The starting design is an 80-residue, three-helix minibinder set against an RTX toxin-activating lysine-acyltransferase from Hyphomicrobiales. Every structure and binding effect described here comes from computational prediction, with nothing measured.

The target sequence, possibly one domain of the protein: MTGNAPPPALRLLRPDKPAMALGLAVSYLMQKPAFANLRFGEWSRILVGQINRGHYCFAIDEAGQVQGFVGWALTSRDKAEAWVEGRLALSYEDSRAGECLVFNAWSANSTRVHRFLVDEARKLISDKQTLYFKRHYPDGTTRPVRLSVNDFVAGHIVRAATATDSSRRTVSR

The starting binder: MTKEELMKEARNARNYVLLLSIVVDDLGDSEEDILYKKTIAEAEKVVDKLDELYEKYGNKPPKSKLREYIKQLEDYISKL

Co-folded model of the target and the binder:
């Protein structure tokens, strides 16, 4: 592959069968540092919830290999704020619907996959108010982050105000 | 722009860099991935400077410092 050739095509996938989706998600995510160190029962319940709600998708390459995964919850602002600050683990019922979107799983094997997922997320979330996620660092620290959907869709400017608060421990991501 | 608008734009630029950094530990070893990781590492040093501005100037950083901060982050974002 040269710099003049178009990059391999990527596409979104949501398998028809929930059990297949769960197997692919576990097989992909268990090898990622951001997920491998989380409590298995906790993040596997999050994945089952995402899959059963349809709040997930894979990025796959032309060979059919999984190259990325995004999973989310839809919730109220109050619950999203509590979650991002580590005060709430979102239950299935908390995650069904709301004006805010929580990305609680985001993984990409390469820069190309990450850019693809960002572009697809802009299309997916146009009717939500605020995106919430946690930035996890290799040293174990975490930053809560809030992104205005309007700014995210329109460009690279993000509206969230973030106080510099340390998270002691997160129960999800 | 008012100071309040500049403070909002600074936070937005900061948080967008944080989104772009979310996968750094997942990326591989291609030339593009190495450049992305390097660019993110440089940009994240600037991310922390907003807190330093608030520590130095309280809740009233000068507009010129906010504009400089925003410009630095937007330059990095354009490379990512």
């Amino acid at each position: 592959m040269t710099g003049n050739a178009p990059p391999p095509a990527l596409r979104l996938l949501r398998p028809d069968k929930p059990a297949m989706a769960l197997g692919l998600a576990v097989s992909y995510l268990m090898q990622k540092p951001a997920f491998a160190n989380l409590r298995f029962g906790e993040w596997s319940r999050i994945l089952v919830g995402q899959i059963n709600r349809g709040h997930y998708c894979f990025a796959i390459d032309e060979a059919g290999q999984v190259q990325g995964f995004v999973g989310w919850a839809l919730t109220s602002r109050d619950k999203a704020e509590a979650w991002v600050e580590g005060r709430l683990a979102l239950s299935y019922e908390d995650s069904r619907a709301g004006e805010c979107l929580v990305f609680n799983a985001w993984s990409a094997n390469s820069t190309r996959v990450h850019r693809f997922l960002v572009d697809e997320a802009r299309k997916l979330i146009s009717d939500k108010q605020t995106l919430y996620f946690k930035r996890h660092y290799p040293d174990g620290t975490t930053r809560p982050v809030r992104l205005s959907v309007n700014d995210f869709v329109a460009g690279h400017i993000v509206r969230a105000a973030t106080a510099t608060d340390s998270s002691r421990r997160t129960v999800s991501r | 722009m008012t100071k309040e608008e500049l403070m909002k734009e600074a936070r937005n630029a900061r948080n967008y860099v944080l989104l772009l950094s979310i996968v750094v530990d997942d990326l591989g070893d291609s030339e593009e991935d190495i450049l992305y990781k390097k660019t993110i590492a440089e940009a994240e040093k600037v991310v922390d400077k907003l807190d330093e501005l608030y520590e130095k100037y309280g809740n009233k950083p000068p507009k010129s410092k906010l504009r400089e901060y925003i410009k630095q982050l937007e330059d990095y974002i354009s490379k990512l």

The binder's first helix and the loop after it supply the hydrophobic contacts: Leu18 lies on target Arg143 and Val145, Leu19 on target Phe133, Leu147 and Phe152, and Ile22 and Val23 on target Trp106. The second helix is more polar, with Glu32, Glu44 and Asp48 forming salt bridges to target Arg115, Arg135 and Arg143, respectively. Each variant is made from, and compared with, the best design so far, the baseline.

With L27A+E32D+E44N, the binder is predicted to grip the target far worse. Ala27 gives up the leucine's contact with target Ser110, Asp32 pairs with target Arg112 instead of Arg115, and Asn44 loses the glutamate's bonds to target Arg135 and Tyr137. The pose also shifts, and any of these changes could contribute.

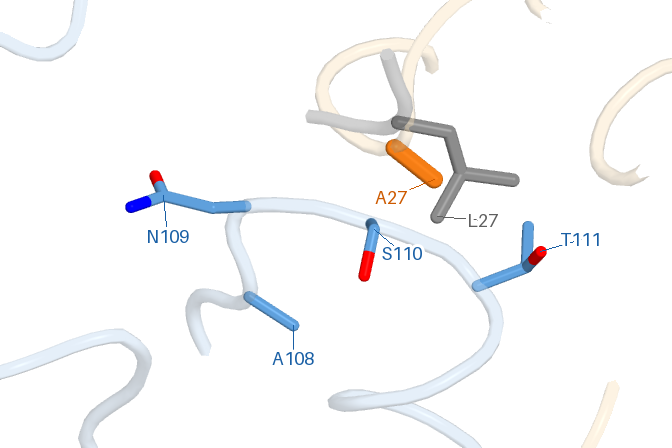
L27A, with the old side chain gray, the new one orange, and target Ala108, Asn109, Ser110 and Thr111 blue. The close-ups each come from a single predicted structure, whose polar contacts are dashed; the text goes by what most predictions agree on, which may be fewer bonds.

If A13W is introduced, binding is expected to stay about the same. The tryptophan reaches from the first helix to target Ala160, where alanine had no steady partner. However, the binder moves and its Asn15 loses a hydrogen bond to the target Arg146 backbone, so gains and losses may cancel.

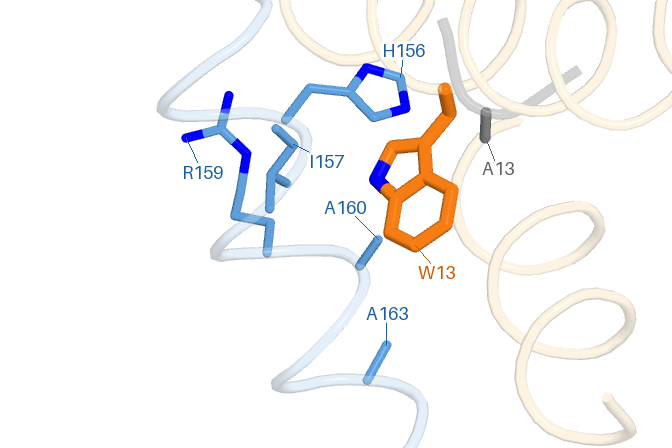
A13W beside target His156, Ile157 and Ala160.

Y16Q produces tighter predicted binding and becomes the baseline. The tyrosine hydrogen-bonds to target Arg122 and rests on Phe152 and His156, whereas glutamine only grazes Arg122. The smaller residue may let the first helix settle better: in the shifted pose, binder Leu18 reaches target Leu147 and binder Ile22 reaches target Phe103.

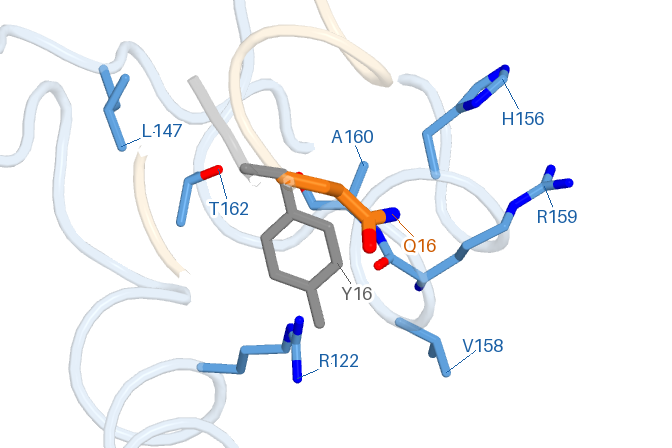
Y16Q with target Arg122, Leu147 and His156.

On trying I22V, modelled binding holds steady. Valine keeps this loop position against target Trp106 and Phe133 but falls short of Phe103, which suggests that the extra reach matters little by itself.

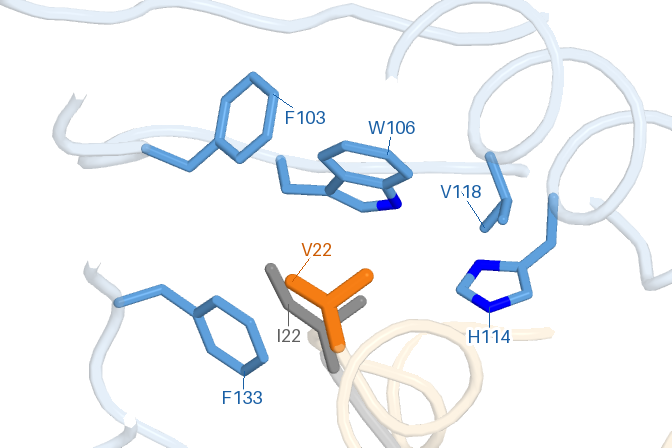
I22V among target Phe103, Trp106 and Phe133.

With L19F, the predicted grip is about the same. The ring retains leucine's contacts with target Val118 and Arg122 and adds Leu131 and Phe152. This largely hydrophobic patch seems to accept more bulk without rewarding it.

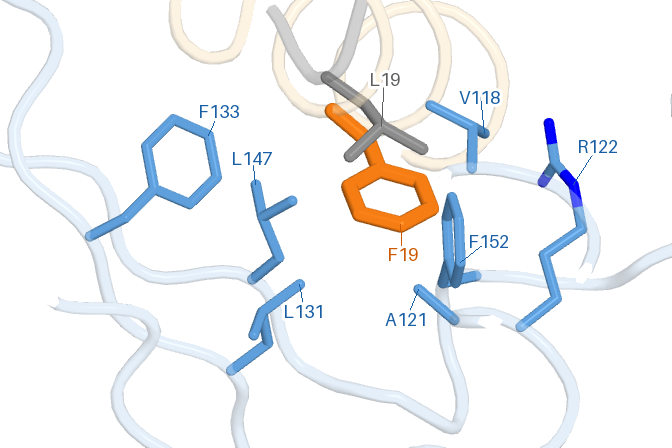
L19F with target Val118, Arg122, Leu131 and Phe152.

If R14F+V47K+L80S is introduced, binding is predicted to weaken greatly. Binder Arg14 and Val47 only brush the target, and their replacements find no steady partner, while Ser80 loses the backbone hydrogen bond to target Arg115. The binder also shifts, parting its Asp48 from target Arg143, so the damage may be partly indirect.

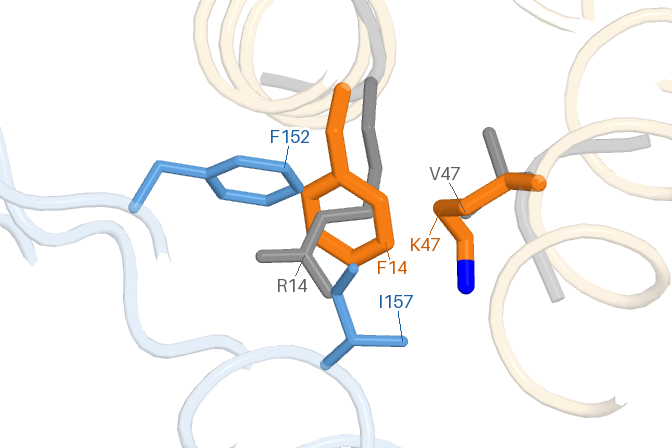
R14F+V47K with target Phe152 and Ile157, the old binder superimposed on the new pose.

L20S, compared with the baseline, gives tighter computed binding and is carried forward. Both residues hydrogen-bond to target His114 through their backbone, so the local contact does not explain the gain. Elsewhere, binder Asn12 meets target Phe152 and the backbone of binder Lys79 bonds to target Arg115.

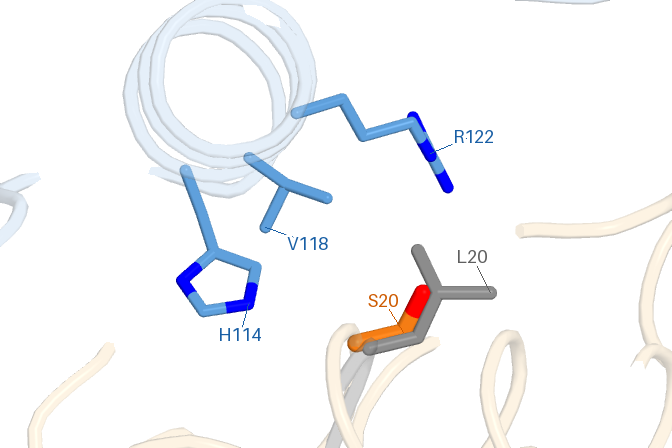
L20S near target His114, Val118 and Arg122.

On trying L19V+E32F+Y36Q, modelled binding drops sharply. In the baseline, Leu19 sits on target Val118 and Phe152, Glu32 pairs with target Arg115, and Tyr36 covers target Thr111, His114 and Arg115. The variant cannot be placed reliably, so lost packing and charge pairing are only a plausible explanation.

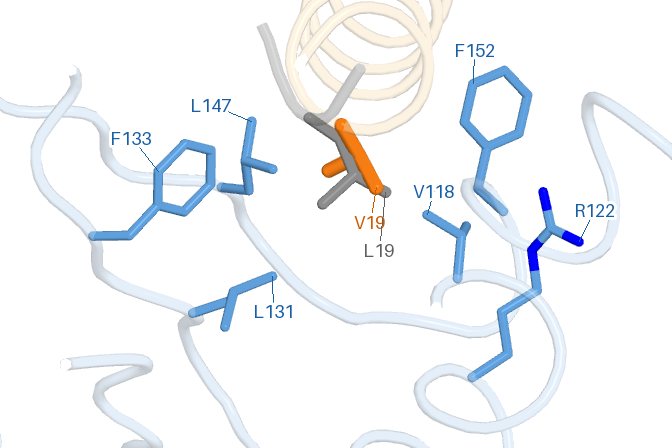
L19V with target Val118, Leu147 and Phe152.

With D26L, the binder is expected to hold on about as well. The aspartate skims several target residues, including Ala34, and leucine settles against that alanine. A small hydrophobic contact from this loop position apparently adds little.

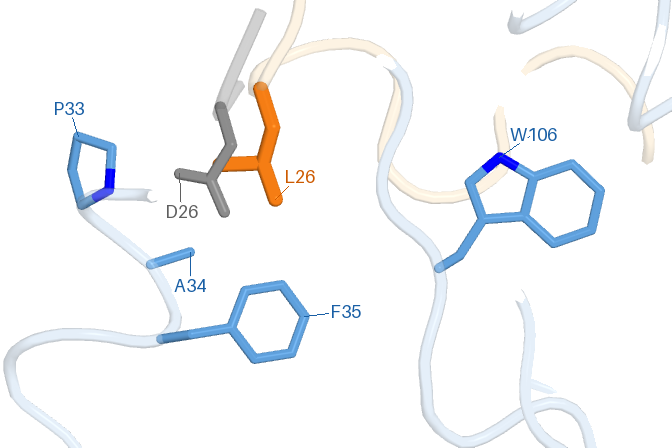
D26L beside target Pro33, Ala34 and Phe35.

If K8H is introduced, predicted binding stays about the same. Lysine hydrogen-bonds to the backbone of target Asn150, while histidine bonds to that of Val153 and leans on target Asp151. It looks like an even exchange.

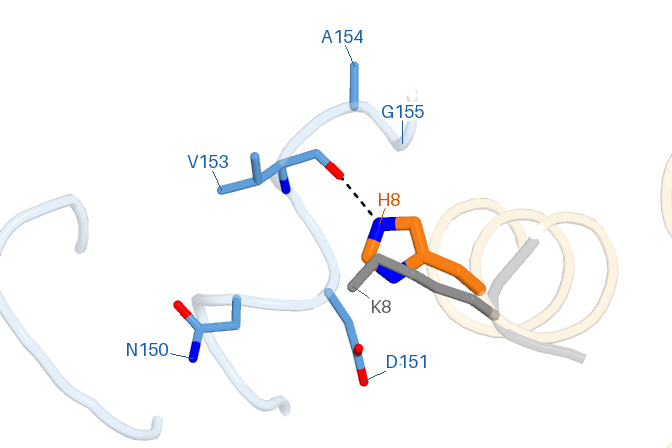
K8H with target Asn150, Asp151 and Val153.

L19Q+V23G+L80D produces far looser predicted binding, with no dependable pose to inspect. Glutamine puts a polar group where leucine meets target Val118 and Phe152, glycine removes the side chain lying on target Trp106, and aspartate adds charge where the binder's terminus bonds to target Arg115. Lost hydrophobic contact is a likely cause, though no mutation is isolated.

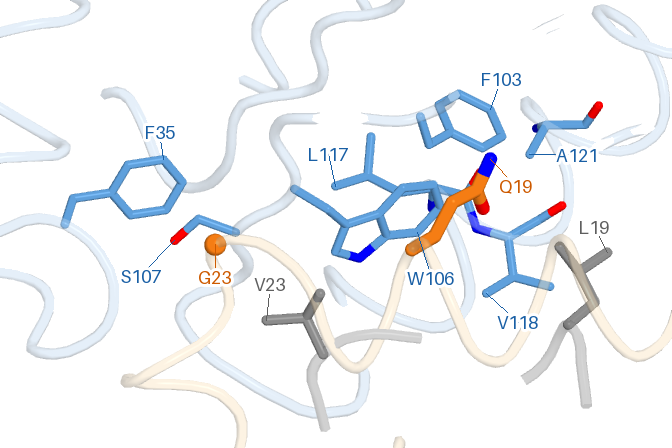
L19Q+V23G with target Phe103, Trp106 and Val118, the variant superimposed on the earlier design's pose.

On trying N15Y+D33T+K79D, computed binding holds level. Tyr15 keeps target Leu147 and gains Ile125, but gives up asparagine's contact with Phe152 and its hydrogen bond to the Ser148 backbone. Thr33 still bonds to target Thr111, though no longer to its backbone, and Asp79 preserves the main-chain bond to target Arg115.

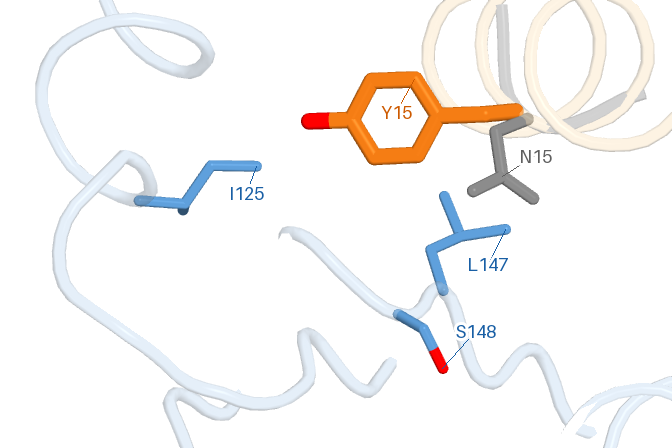
N15Y with target Ile125, Leu147 and Ser148, the old binder superimposed on the new pose.

With K79A, the modelled grip is essentially unchanged. This third-helix position bonds to target Arg115 through its backbone whether it carries lysine, aspartate or alanine, so the side chain probably matters little.

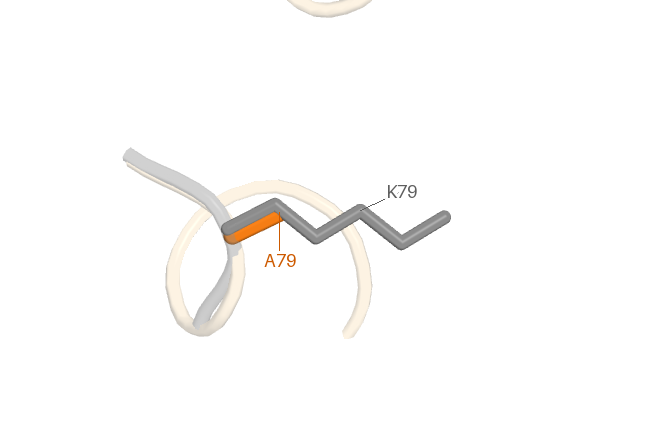
K79A, with no target residue close enough to be drawn.

If L18M+V23A+D51E is introduced, binding is predicted to improve, and all three mutations join the baseline. Met18 stays on target Arg143 and Val145 but leaves Leu147, Ala23 still touches target Trp106, and Glu51 just reaches target Arg143, where aspartate had no steady contact. Binder Arg14 also gains a hydrogen bond to the target Arg146 backbone. The credit cannot be divided among the mutations.

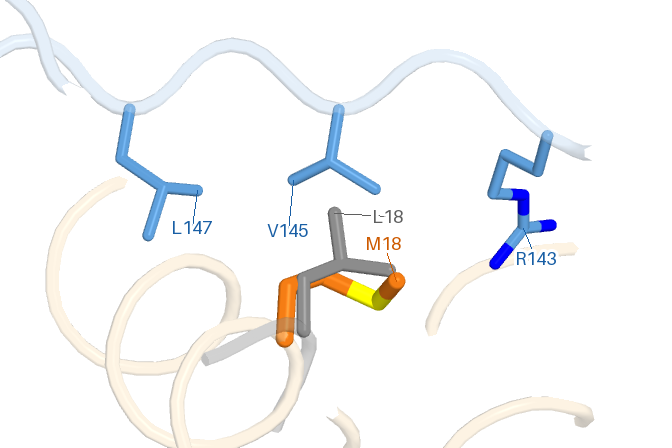
L18M against target Arg143, Val145 and Leu147.

R11N+V24Q+D25M gives looser computed binding than the baseline. Binder Arg11 pairs with target Asp151 and binder Asp25 with target Arg135, and their neutral replacements make only glancing contact. Position 24 is marginal either way, so the lost salt bridges are the likelier cause.

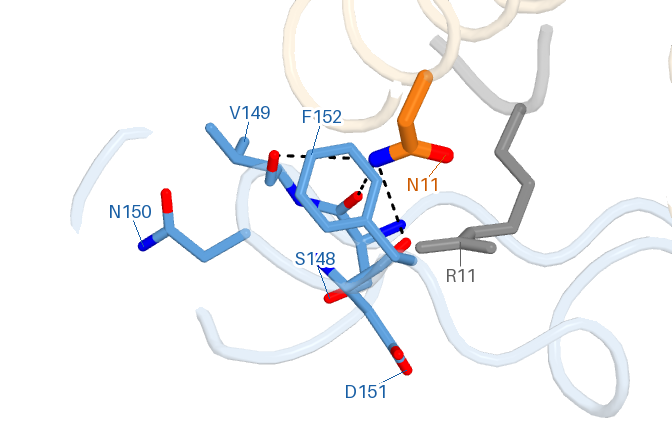
R11N near target Asn150, Asp151 and Phe152.

On trying E74W, predicted binding holds steady. Neither residue at this third-helix position makes lasting contact with the target, and new salt bridges elsewhere, including binder Glu51 to target Arg143, bring no evident benefit.

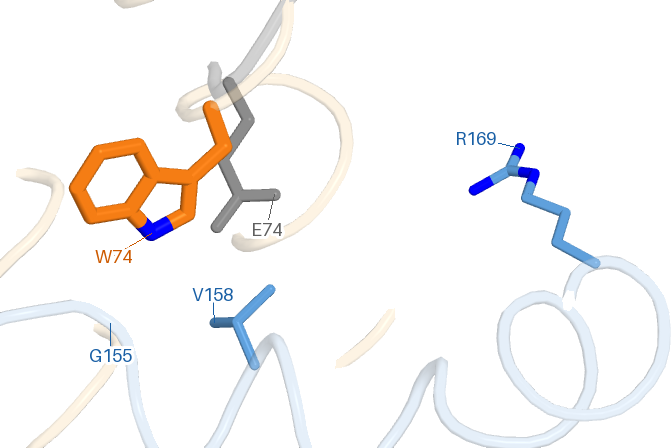
E74W with target Gly155, Val158 and Arg169.

With I22M+D33N+E44L, the binder is predicted to grip less well. Met22 keeps isoleucine's aromatic partners, and Asn33 keeps the hydrogen bonds to target Thr111. Leu44, however, forfeits the salt bridges to target Arg135 and Arg143 and the hydrogen bond to Tyr137, making it the main suspect, although it is not tested alone.

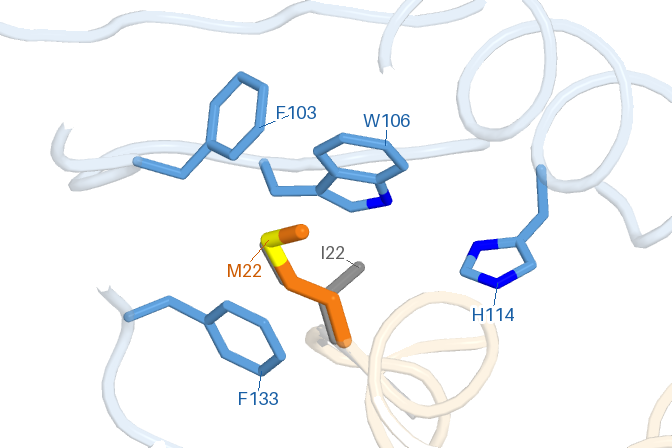
I22M among target Phe103, Trp106 and Phe133.

If S21D is introduced, binding is expected to weaken. Aspartate keeps serine's contacts with target Arg135 and even adds a salt bridge, but the pose shifts and binder Asn15 loses its bond to the target Ser148 backbone. Binder Asp25 and Glu44 already pair with that arginine, so another carboxylate may crowd the site.

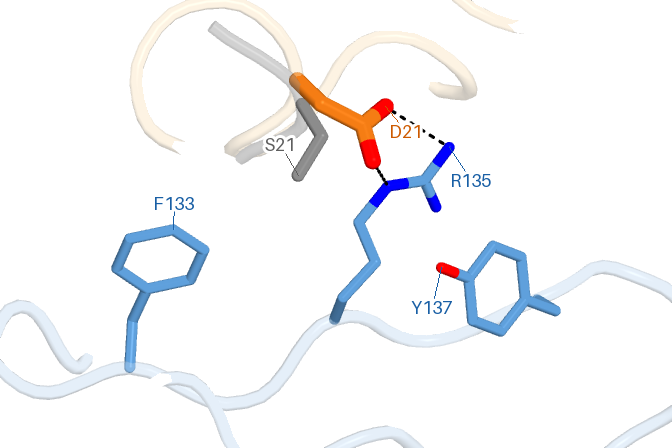
S21D with target Phe133, Arg135 and Tyr137.

The best design overall carries Y16Q+L18M+L20S+V23A+D51E. It is predicted to bind far better than the start, and its interface is modelled with confidence.

Its sequence: MTKEELMKEARNARNQVMLSSIAVDDLGDSEEDILYKKTIAEAEKVVDKLEELYEKYGNKPPKSKLREYIKQLEDYISKL

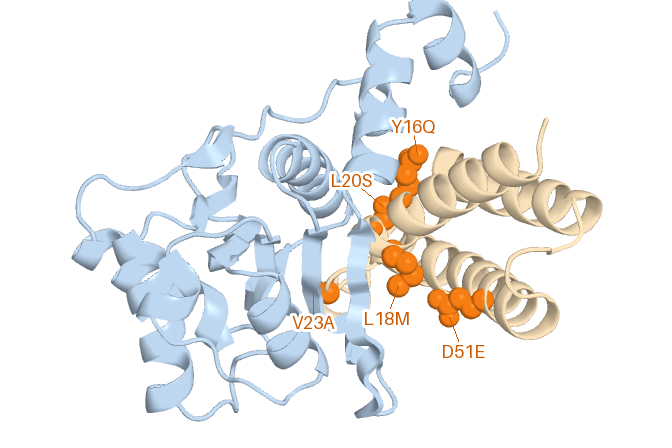
The final complex, with the target pale blue, the binder pale orange, and the side chains of Y16Q+L18M+L20S+V23A+D51E as orange spheres.

The predictions favor a binder with a hydrophobic center of moderate bulk: position 18 on target Val145 and Arg143, position 19 on target Val118 and Phe152, and position 22 among target Phe103, Trp106 and Phe133. Leucine or phenylalanine serves at 19, isoleucine or valine at 22, and alanine is enough to touch target Trp106 from 23. At neighboring positions 16 and 20, glutamine and serine do better than tyrosine and leucine.

Around that center, the favored designs match the target's charges, with binder Arg11 facing target Asp151, binder Glu32 facing target Arg115, and binder Asp25, Glu44 and Asp48 along target Arg135 and Arg143. They also keep a hydrogen-bonding side chain at 33 for target Thr111, and tyrosine at 36 against target His114. The models argue against aspartate at 21 and, on the less direct evidence of combined mutations, against neutralizing those salt bridges or making position 19 smaller or polar. Extra hydrophobic bulk at binder positions 13, 26 or 74 brings no predicted gain.